Reading antibody substitutions against ribonuclease VapC

The starting design is an antibody Fv that meets ribonuclease VapC mainly through its heavy-chain loops CDR-H1 and CDR-H3. Every structure and every effect on binding described here comes from computation, not laboratory measurement.

Target: MIVLDAGVLIAHLAVEDVHRDAAFEILDTEDDLLIHPLTLAEALVHPARVGTEREDLARIDSLGLLRREESVDEPVRIARLRAASSMKLPDCAVLATAESFGATLATFDRRLADVARSRGVEVVGV

Starting design: VH: QVQLVQSGAEVKKPGASVKVSCKASGYIFIPLMYSWVRQAPGQGIEWMGWIYLLDSESNYAQKVQGRVTMTTDRSTSTAYMDLRSLRSDDTAVYYCARERNLLLYYEIRFSTMGVWGQGTTVTVSS VL: DVVMTQSPLSLPVTLGQPASISCRSSQSLLGSDSSRSLNWFQQRPGQSPRRLIYKVSKRSSGVPDRFSGSGSGTDFTLKISRVEAEDVGFYYCMQNLQQTATFGGGTKVEIK

Computed backbone of the complex, before any changes:
Amino acid sequence: MIVLDAGVLIAHLAVEDVHRDAAFEILDTEDDLLIHPLTLAEALVHPARVGTEREDLARIDSLGLLRREESVDEPVRIARLRAASSMKLPDCAVLATAESFGATLATFDRRLADVARSRGVEVVGV
Amino acid sequence: QVQLVQSGAEVKKPGASVKVSCKASGYIFIPLMYSWVRQAPGQGIEWMGWIYLLDSESNYAQKVQGRVTMTTDRSTSTAYMDLRSLRSDDTAVYYCARERNLLLYYEIRFSTMGVWGQGTTVTVSS
Amino acid sequence: DVVMTQSPLSLPVTLGQPASISCRSSQSLLGSDSSRSLNWFQQRPGQSPRRLIYKVSKRSSGVPDRFSGSGSGTDFTLKISRVEAEDVGFYYCMQNLQQTATFGGGTKVEIK
């Protein structure tokens, strides 16, 4: 199971991105891909600004991504990560999700990757 | 991994029908392909067909064509296989399997059966 | 109809030694994307089948690296570099060319 950060989805959706080929290789896998609702929203911000959010959501839906059912302790786990680090809340949500499912985290963000590895989370992308 | 939980064992008479369920627990799926296979006692694995969640497109093995219907319920993440006009040679363990679409193959509807349910024993006897 | 033929049907092996299972299709699995249409499954005694290999050579998540797949066209091979006791069971190849699937007849791996 692989949890995606927004940077992977953004690289896949972009016409020009330095990480486009790497994003494709991450997404073209038989492993289950998991996305947090906040990550999905983050990836759709630029599409929403230019009016392509419905088309880009359809492209994302074709990836067969899992969305977790709600967890009552997720807010506490995210809050603990935010309090213990300088990470922004979206990154805390991705990392908390990877930890709770024992999943690999996919990111191109070296800082997030380093924090994830220090907590025993396997990382792909950097 | 997302688990597949199948309905319980069934005993049927010839001419009856059986409906086996297969549930993905703890997640909401957007597109997913479900495949169904069966294994008669002491025999190999026989493919029965697949169904694609997003548009409910299906493809059935010729041996069961006209007797099988595969359906899905996206709100409950449940797939169903209904086999009609049962015969004694339909006695088998029935398995569901799933995977997400691969980027290289998403238009071709490949099923590589990455995650399997626990199986459902169907016994057809006079 | 694509027929998948496995050999051997029974494979007694010694622990720690390599094992090799062959799978042959009645039609070439080559094409624009169809060279990737060969998969391998393991079924341990009393368990559901488990995918080991997809796209000819790609290991599924959690599958040990002692398992490897190779081949093209009509001839494909699953190799176990060092057989362990947990590797006992049946092994099946499967093709999924043209949106259908056909399994091989199976190979029983057992310890001598």

Numbering runs sequentially along each chain, rather than by an antibody convention. CDR-H1 lies along target L66 to E69, while CDR-H3 covers target F24, L27 to E30 and L63. Light-chain R51 forms a salt bridge with target E30. Each mutant is built from and compared with the incumbent, the best design so far.

1. Problem: Heavy-chain G26 in CDR-H1 shares a backbone hydrogen bond with target E69, and heavy-chain L102 in CDR-H3 rests on target D28, T29 and E30. Do G26→F and L102→W make the binder stick better? Solution: No, predicted binding is worse, and the incumbent stays. The mutant has no reliable pose. Either large ring might crowd its site.

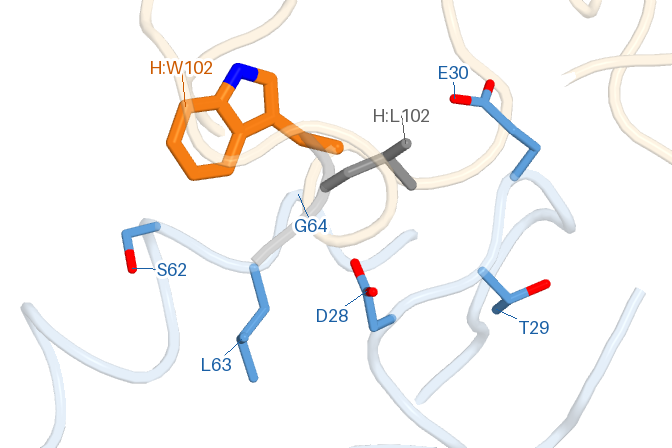
Heavy-chain L102→W overlaid on the incumbent's pose near target D28, T29 and E30, with the old side chain gray, the new one orange and target residues blue. Throughout, dashed lines are the polar contacts of just the one model drawn; the discussion ignores those that don't recur across predictions.

2. Problem: Heavy-chain F29 touches target L66, heavy-chain R98 pairs with target D32, heavy-chain L103 contacts target F24, L27, D28 and L63, and light-chain Y54 touches target E30. How should a mutant with F29→I, R98→D, L103→Y and Y54→F rank? Solution: Far below the incumbent in predicted binding. No dependable pose emerges. An aspartate facing target D32 could be repelled, but no substitution is isolated.

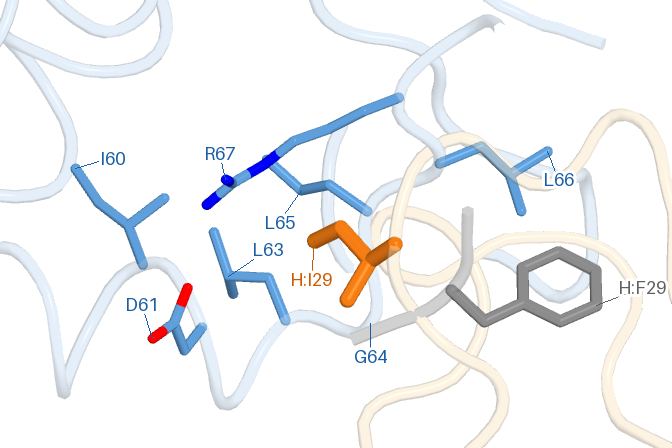
Heavy-chain F29→I overlaid on the incumbent's pose near target L65, L66 and R67.

3. Problem: Heavy-chain I30 has no steady contact, heavy-chain R100 hydrogen-bonds to the backbone of target L27, T29 and L63, and heavy-chain L104 contacts target F24 and D28. What do I30→W, R100→Y and L104→Y, plus light-chain Y54→N beside target E30, do to affinity? Solution: They lower predicted affinity sharply and are dropped. The pose is uncertain. One possible cause is that tyrosine cannot donate arginine's several hydrogen bonds.

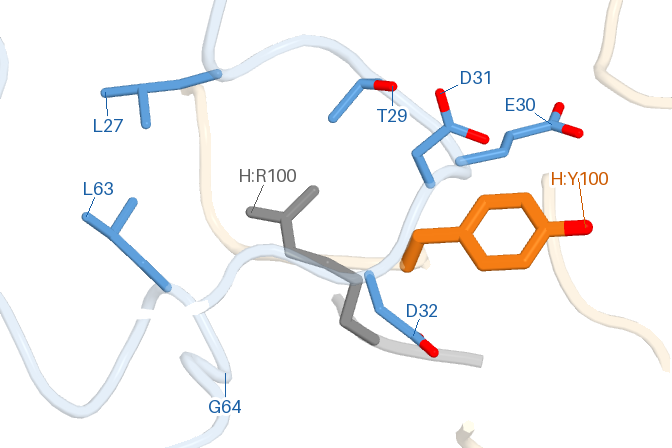
Heavy-chain R100→Y near target L27, T29 and L63.

4. Problem: Heavy-chain R98, at the base of CDR-H3, forms a salt bridge with target D32. Does R98→G alone make the binder less sticky? Solution: Yes, far less sticky in the prediction, so arginine stays. No trustworthy pose remains. Arginine may supply useful charge near this acidic loop, support CDR-H3's shape, or both.

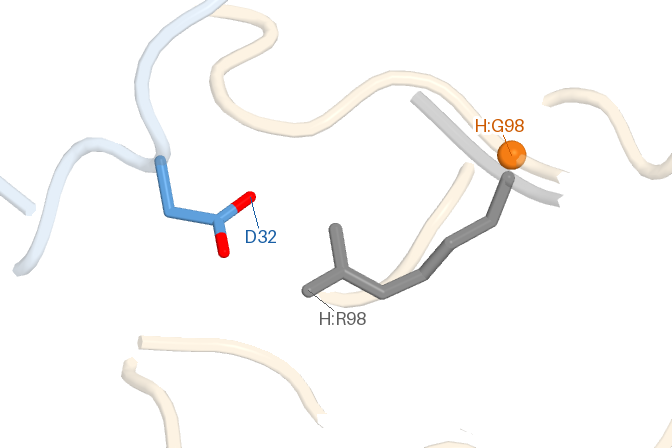
Heavy-chain R98→G overlaid on the incumbent's pose beside target D32.

5. Problem: In heavy-chain CDR-H3, N101 grazes target S62, L103 and L104 both contact target F24 and D28, and Y105 has no steady partner. Is a mutant with N101→R, L103→Y, L104→Y and Y105→G a poorer binder? Solution: No, it is predicted to be far better and becomes the incumbent. The pose shifts, and heavy-chain R101 bonds through its backbone to target S62. Heavy-chain Y103 reaches target H12, R59 and S62, while heavy-chain Y104 lies against target R20, D21 and F24, hydrogen-bonding to D21. Heavy-chain G105 only brushes the target. Tyrosine's ring and hydroxyl plausibly suit these partly polar helices. However, each tyrosine also appeared in a losing mutant, so credit belongs to the combination.

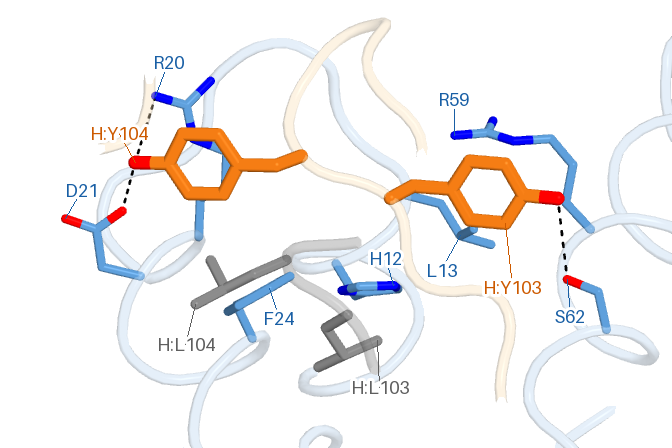
Heavy-chain L103→Y and L104→Y near target H12, D21, F24 and S62, with the earlier binder overlaid on the mutant's pose.

6. Problem: Light-chain S61 in CDR-L2 makes a backbone hydrogen bond to target E30. How would S61→M change engagement? Solution: It weakens predicted engagement, so serine stays. Methionine merely skims target D31, and heavy-chain I28 loses its backbone bond with target R67. A long, greasy side chain probably fits this acidic edge poorly.

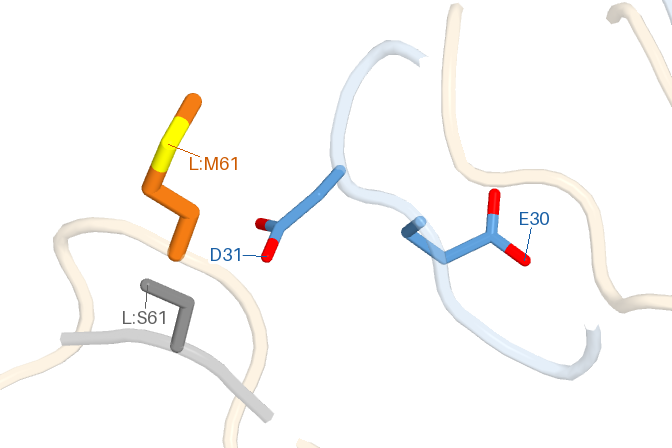
Light-chain S61→M near target E30 and D31.

7. Problem: Heavy-chain L32 and M33 in CDR-H1 have no steady target contacts. Do L32→G and M33→F make the binder stick better? Solution: Yes, predicted binding improves, and both carry forward. Heavy-chain G32 brushes target G64, and heavy-chain F33 rests on target S62. Heavy-chain R98 gives up its salt bridge and now bonds to the backbone of target G64. The pair may let the loops settle closer around that turn.

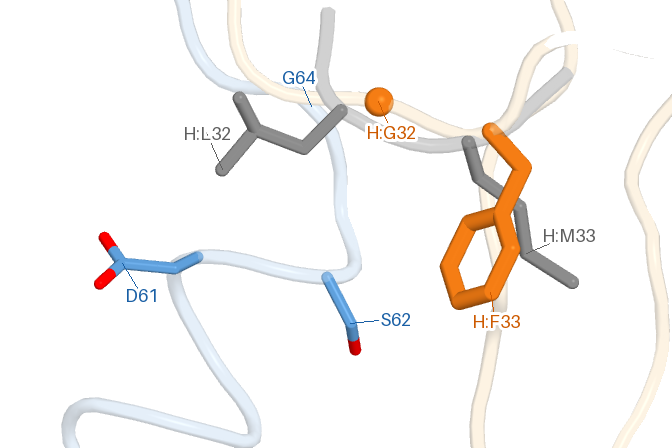
Heavy-chain L32→G and M33→F near target D61, S62 and G64.

8. Problem: Heavy-chain Y103 leans on target R59 and hydrogen-bonds to target H12 and S62. How should Y103→D rank? Solution: Far below the incumbent in predicted binding, so tyrosine stays. Aspartate loses those contacts and just grazes target F24, probably being too short and too charged for the site. The salt bridge between heavy-chain R98 and target D32 returns without rescuing the mutant.

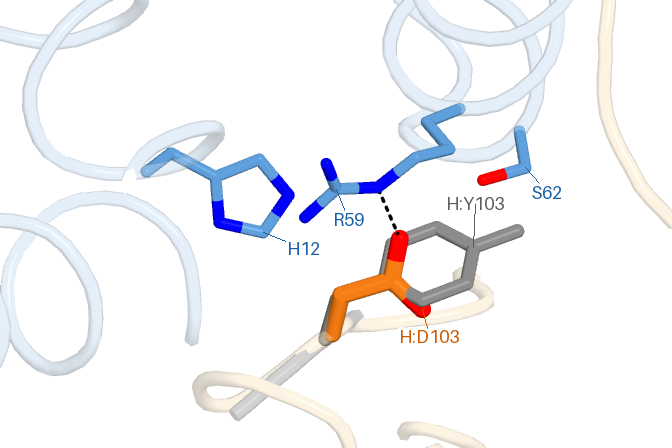
Heavy-chain Y103→D near target H12, R59 and S62.

9. Problem: Heavy-chain F33 rests on target S62. What does F33→L do to affinity? Solution: Nothing meaningful; predicted affinity holds steady, and the incumbent stays. Leucine makes no steady contact, suggesting that the ring's contact is dispensable.

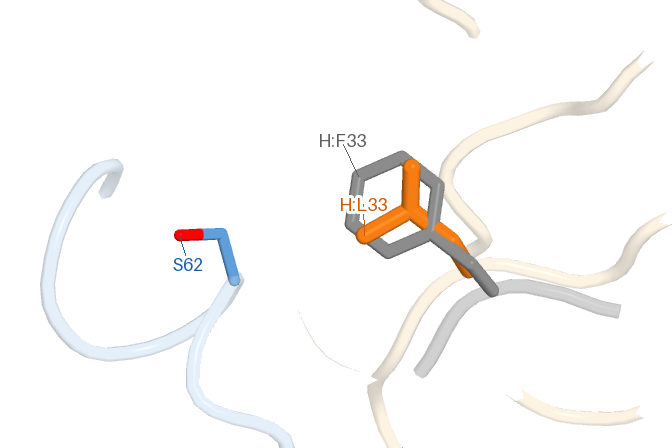
Heavy-chain F33→L beside target S62.

10. Problem: In CDR-H1, heavy-chain Y27 hydrogen-bonds to target D32 and contacts target L34 and L66 to R68, while heavy-chain P31 covers target G64 and L65. Do Y27→L and P31→L make the binder less sticky? Solution: Yes, predicted binding falls steeply, and neither is kept. Heavy-chain L27 retains only target L66, heavy-chain L31 moves to target D61, and heavy-chain I28 loses its backbone bond with target R67. Losing the broad ring, proline's rigidity or both may loosen the loop.

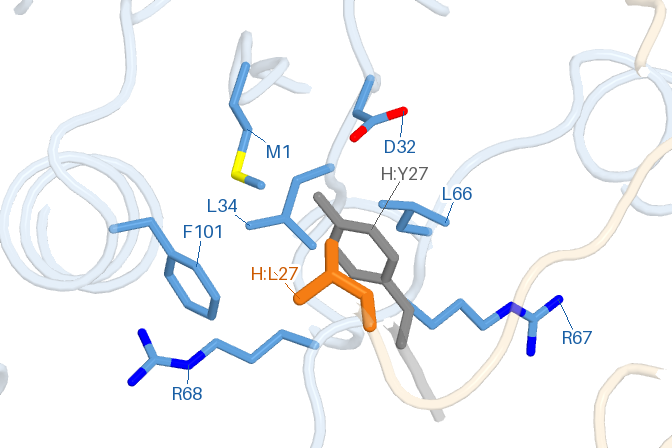
Heavy-chain Y27→L near target D32, L34, L66, R67 and R68.

11. Problem: Heavy-chain F33 and heavy-chain Y52 in CDR-H2 both touch target S62, with Y52 hydrogen-bonding to its backbone. Is a mutant with F33→D and Y52→W a poorer binder? Solution: Yes, it is predicted to be far poorer and is discarded. Aspartate scarcely reaches target S62, and tryptophan has no steady contact. The missing hydroxyl or a new negative charge near target D61 could be responsible.

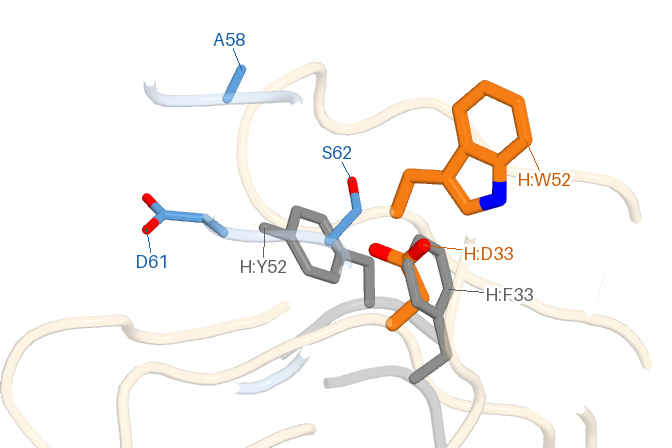
Heavy-chain Y52→W and F33→D near target A58, D61 and S62.

12. Problem: On the heavy chain, Y27 bonds to target D32, F33 touches target S62, Y103 bonds to target H12 and S62, and Y104 bonds to target R20 and D21. How would Y27→F, F33→M, Y103→D and Y104→L change engagement? Solution: They greatly weaken predicted engagement, and the incumbent stays. Heavy-chain F27 still packs broadly but loses target D32, and heavy-chain M33 has no steady partner. Heavy-chain D103 makes only a backbone bond with target S62, and heavy-chain L104 keeps only target F24. Y103→D was very costly alone, so the other substitutions cannot be judged here.

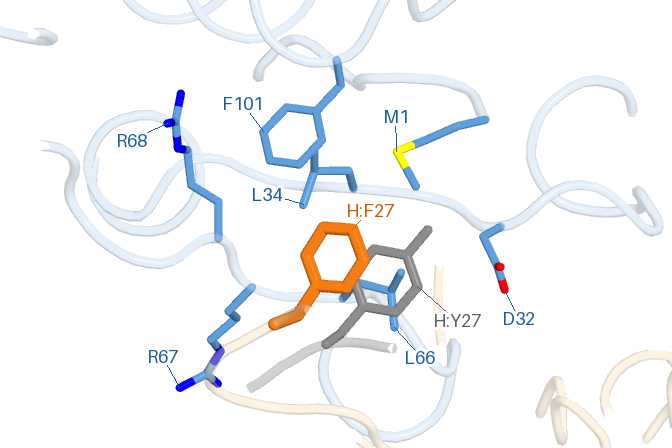
Heavy-chain Y27→F near target M1, D32, L34, L66 and F101.

13. Problem: Heavy-chain Y106 in CDR-H3 lies against target V15. Does Y106→F make the binder stick better? Solution: Yes, predicted binding improves, making this the incumbent. Phenylalanine touches the same valine, so the contacts do not explain the gain. Shedding a hydroxyl may suit that nonpolar neighbor.

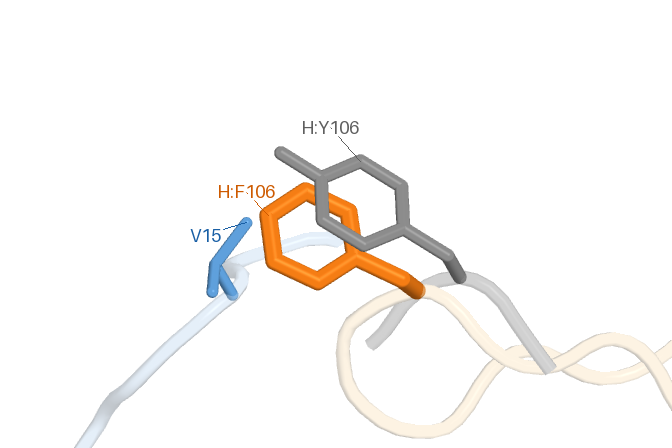
Heavy-chain Y106→F beside target V15.

14. Problem: Heavy-chain F29 contacts target D61 and R67, sharing a backbone bond with R67, and heavy-chain L54 in CDR-H2 touches target D61. How should a mutant with F29→V and L54→S rank? Solution: Far below the incumbent in predicted binding, so neither is kept. Valine has no steady contact, serine only skims target A58, and heavy-chain Y27 loses target D32. The smaller side chains probably leave this surface underfilled.

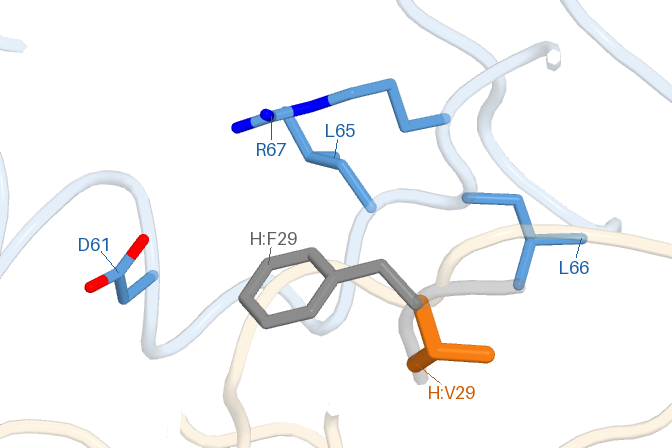
Heavy-chain F29→V near target D61, L65, L66 and R67.

The best design overall is mutant 13, carrying heavy-chain L32→G, M33→F, N101→R, L103→Y, L104→Y, Y105→G and Y106→F. It is predicted to bind far better than the starting design, with a confidently modelled interface.

Final design: VH: QVQLVQSGAEVKKPGASVKVSCKASGYIFIPGFYSWVRQAPGQGIEWMGWIYLLDSESNYAQKVQGRVTMTTDRSTSTAYMDLRSLRSDDTAVYYCARERRLYYGFEIRFSTMGVWGQGTTVTVSS VL: DVVMTQSPLSLPVTLGQPASISCRSSQSLLGSDSSRSLNWFQQRPGQSPRRLIYKVSKRSSGVPDRFSGSGSGTDFTLKISRVEAEDVGFYYCMQNLQQTATFGGGTKVEIK

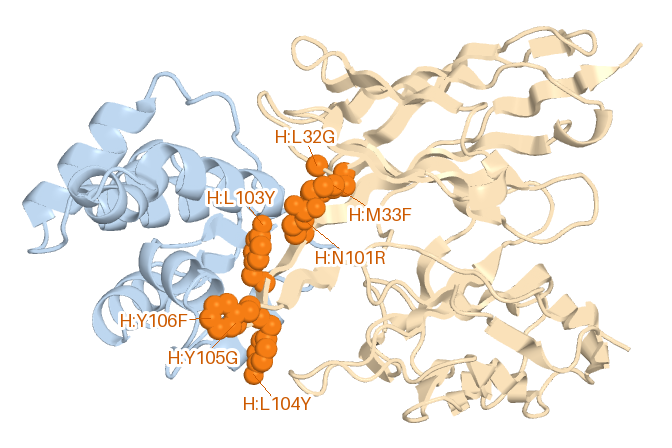
The final complex, with the target pale blue, the binder pale orange and side chains that differ from the start as orange spheres.

The predictions favor a binder that covers both the target's helical face and its stretch from D61 to E69. On the helices, they favor tyrosine at heavy-chain 103 for target H12, L13, S62 and L63, and phenylalanine at heavy-chain 106 for target V15. Heavy-chain Y104 suits target R20, D21 and F24, though it was never tested alone. Arginines at heavy-chain 98 and 100 supply hydrogen bonds to the target backbone, and light-chain R51, K55 and K58 pair with target E30, E25 and D28. Small, polar light-chain S61 suits that acidic edge.

Along the other stretch, the predictions favor keeping heavy-chain Y27, F29, P31, Y52 and L54, although these were changed only in combinations. Heavy-chain 33 accepts phenylalanine or leucine. The clearest things to avoid are glycine at heavy-chain 98, aspartate at heavy-chain 103 and methionine at light-chain 61, with more tentative evidence against shrinking the aromatic side chains of CDR-H1 at positions 27 and 29.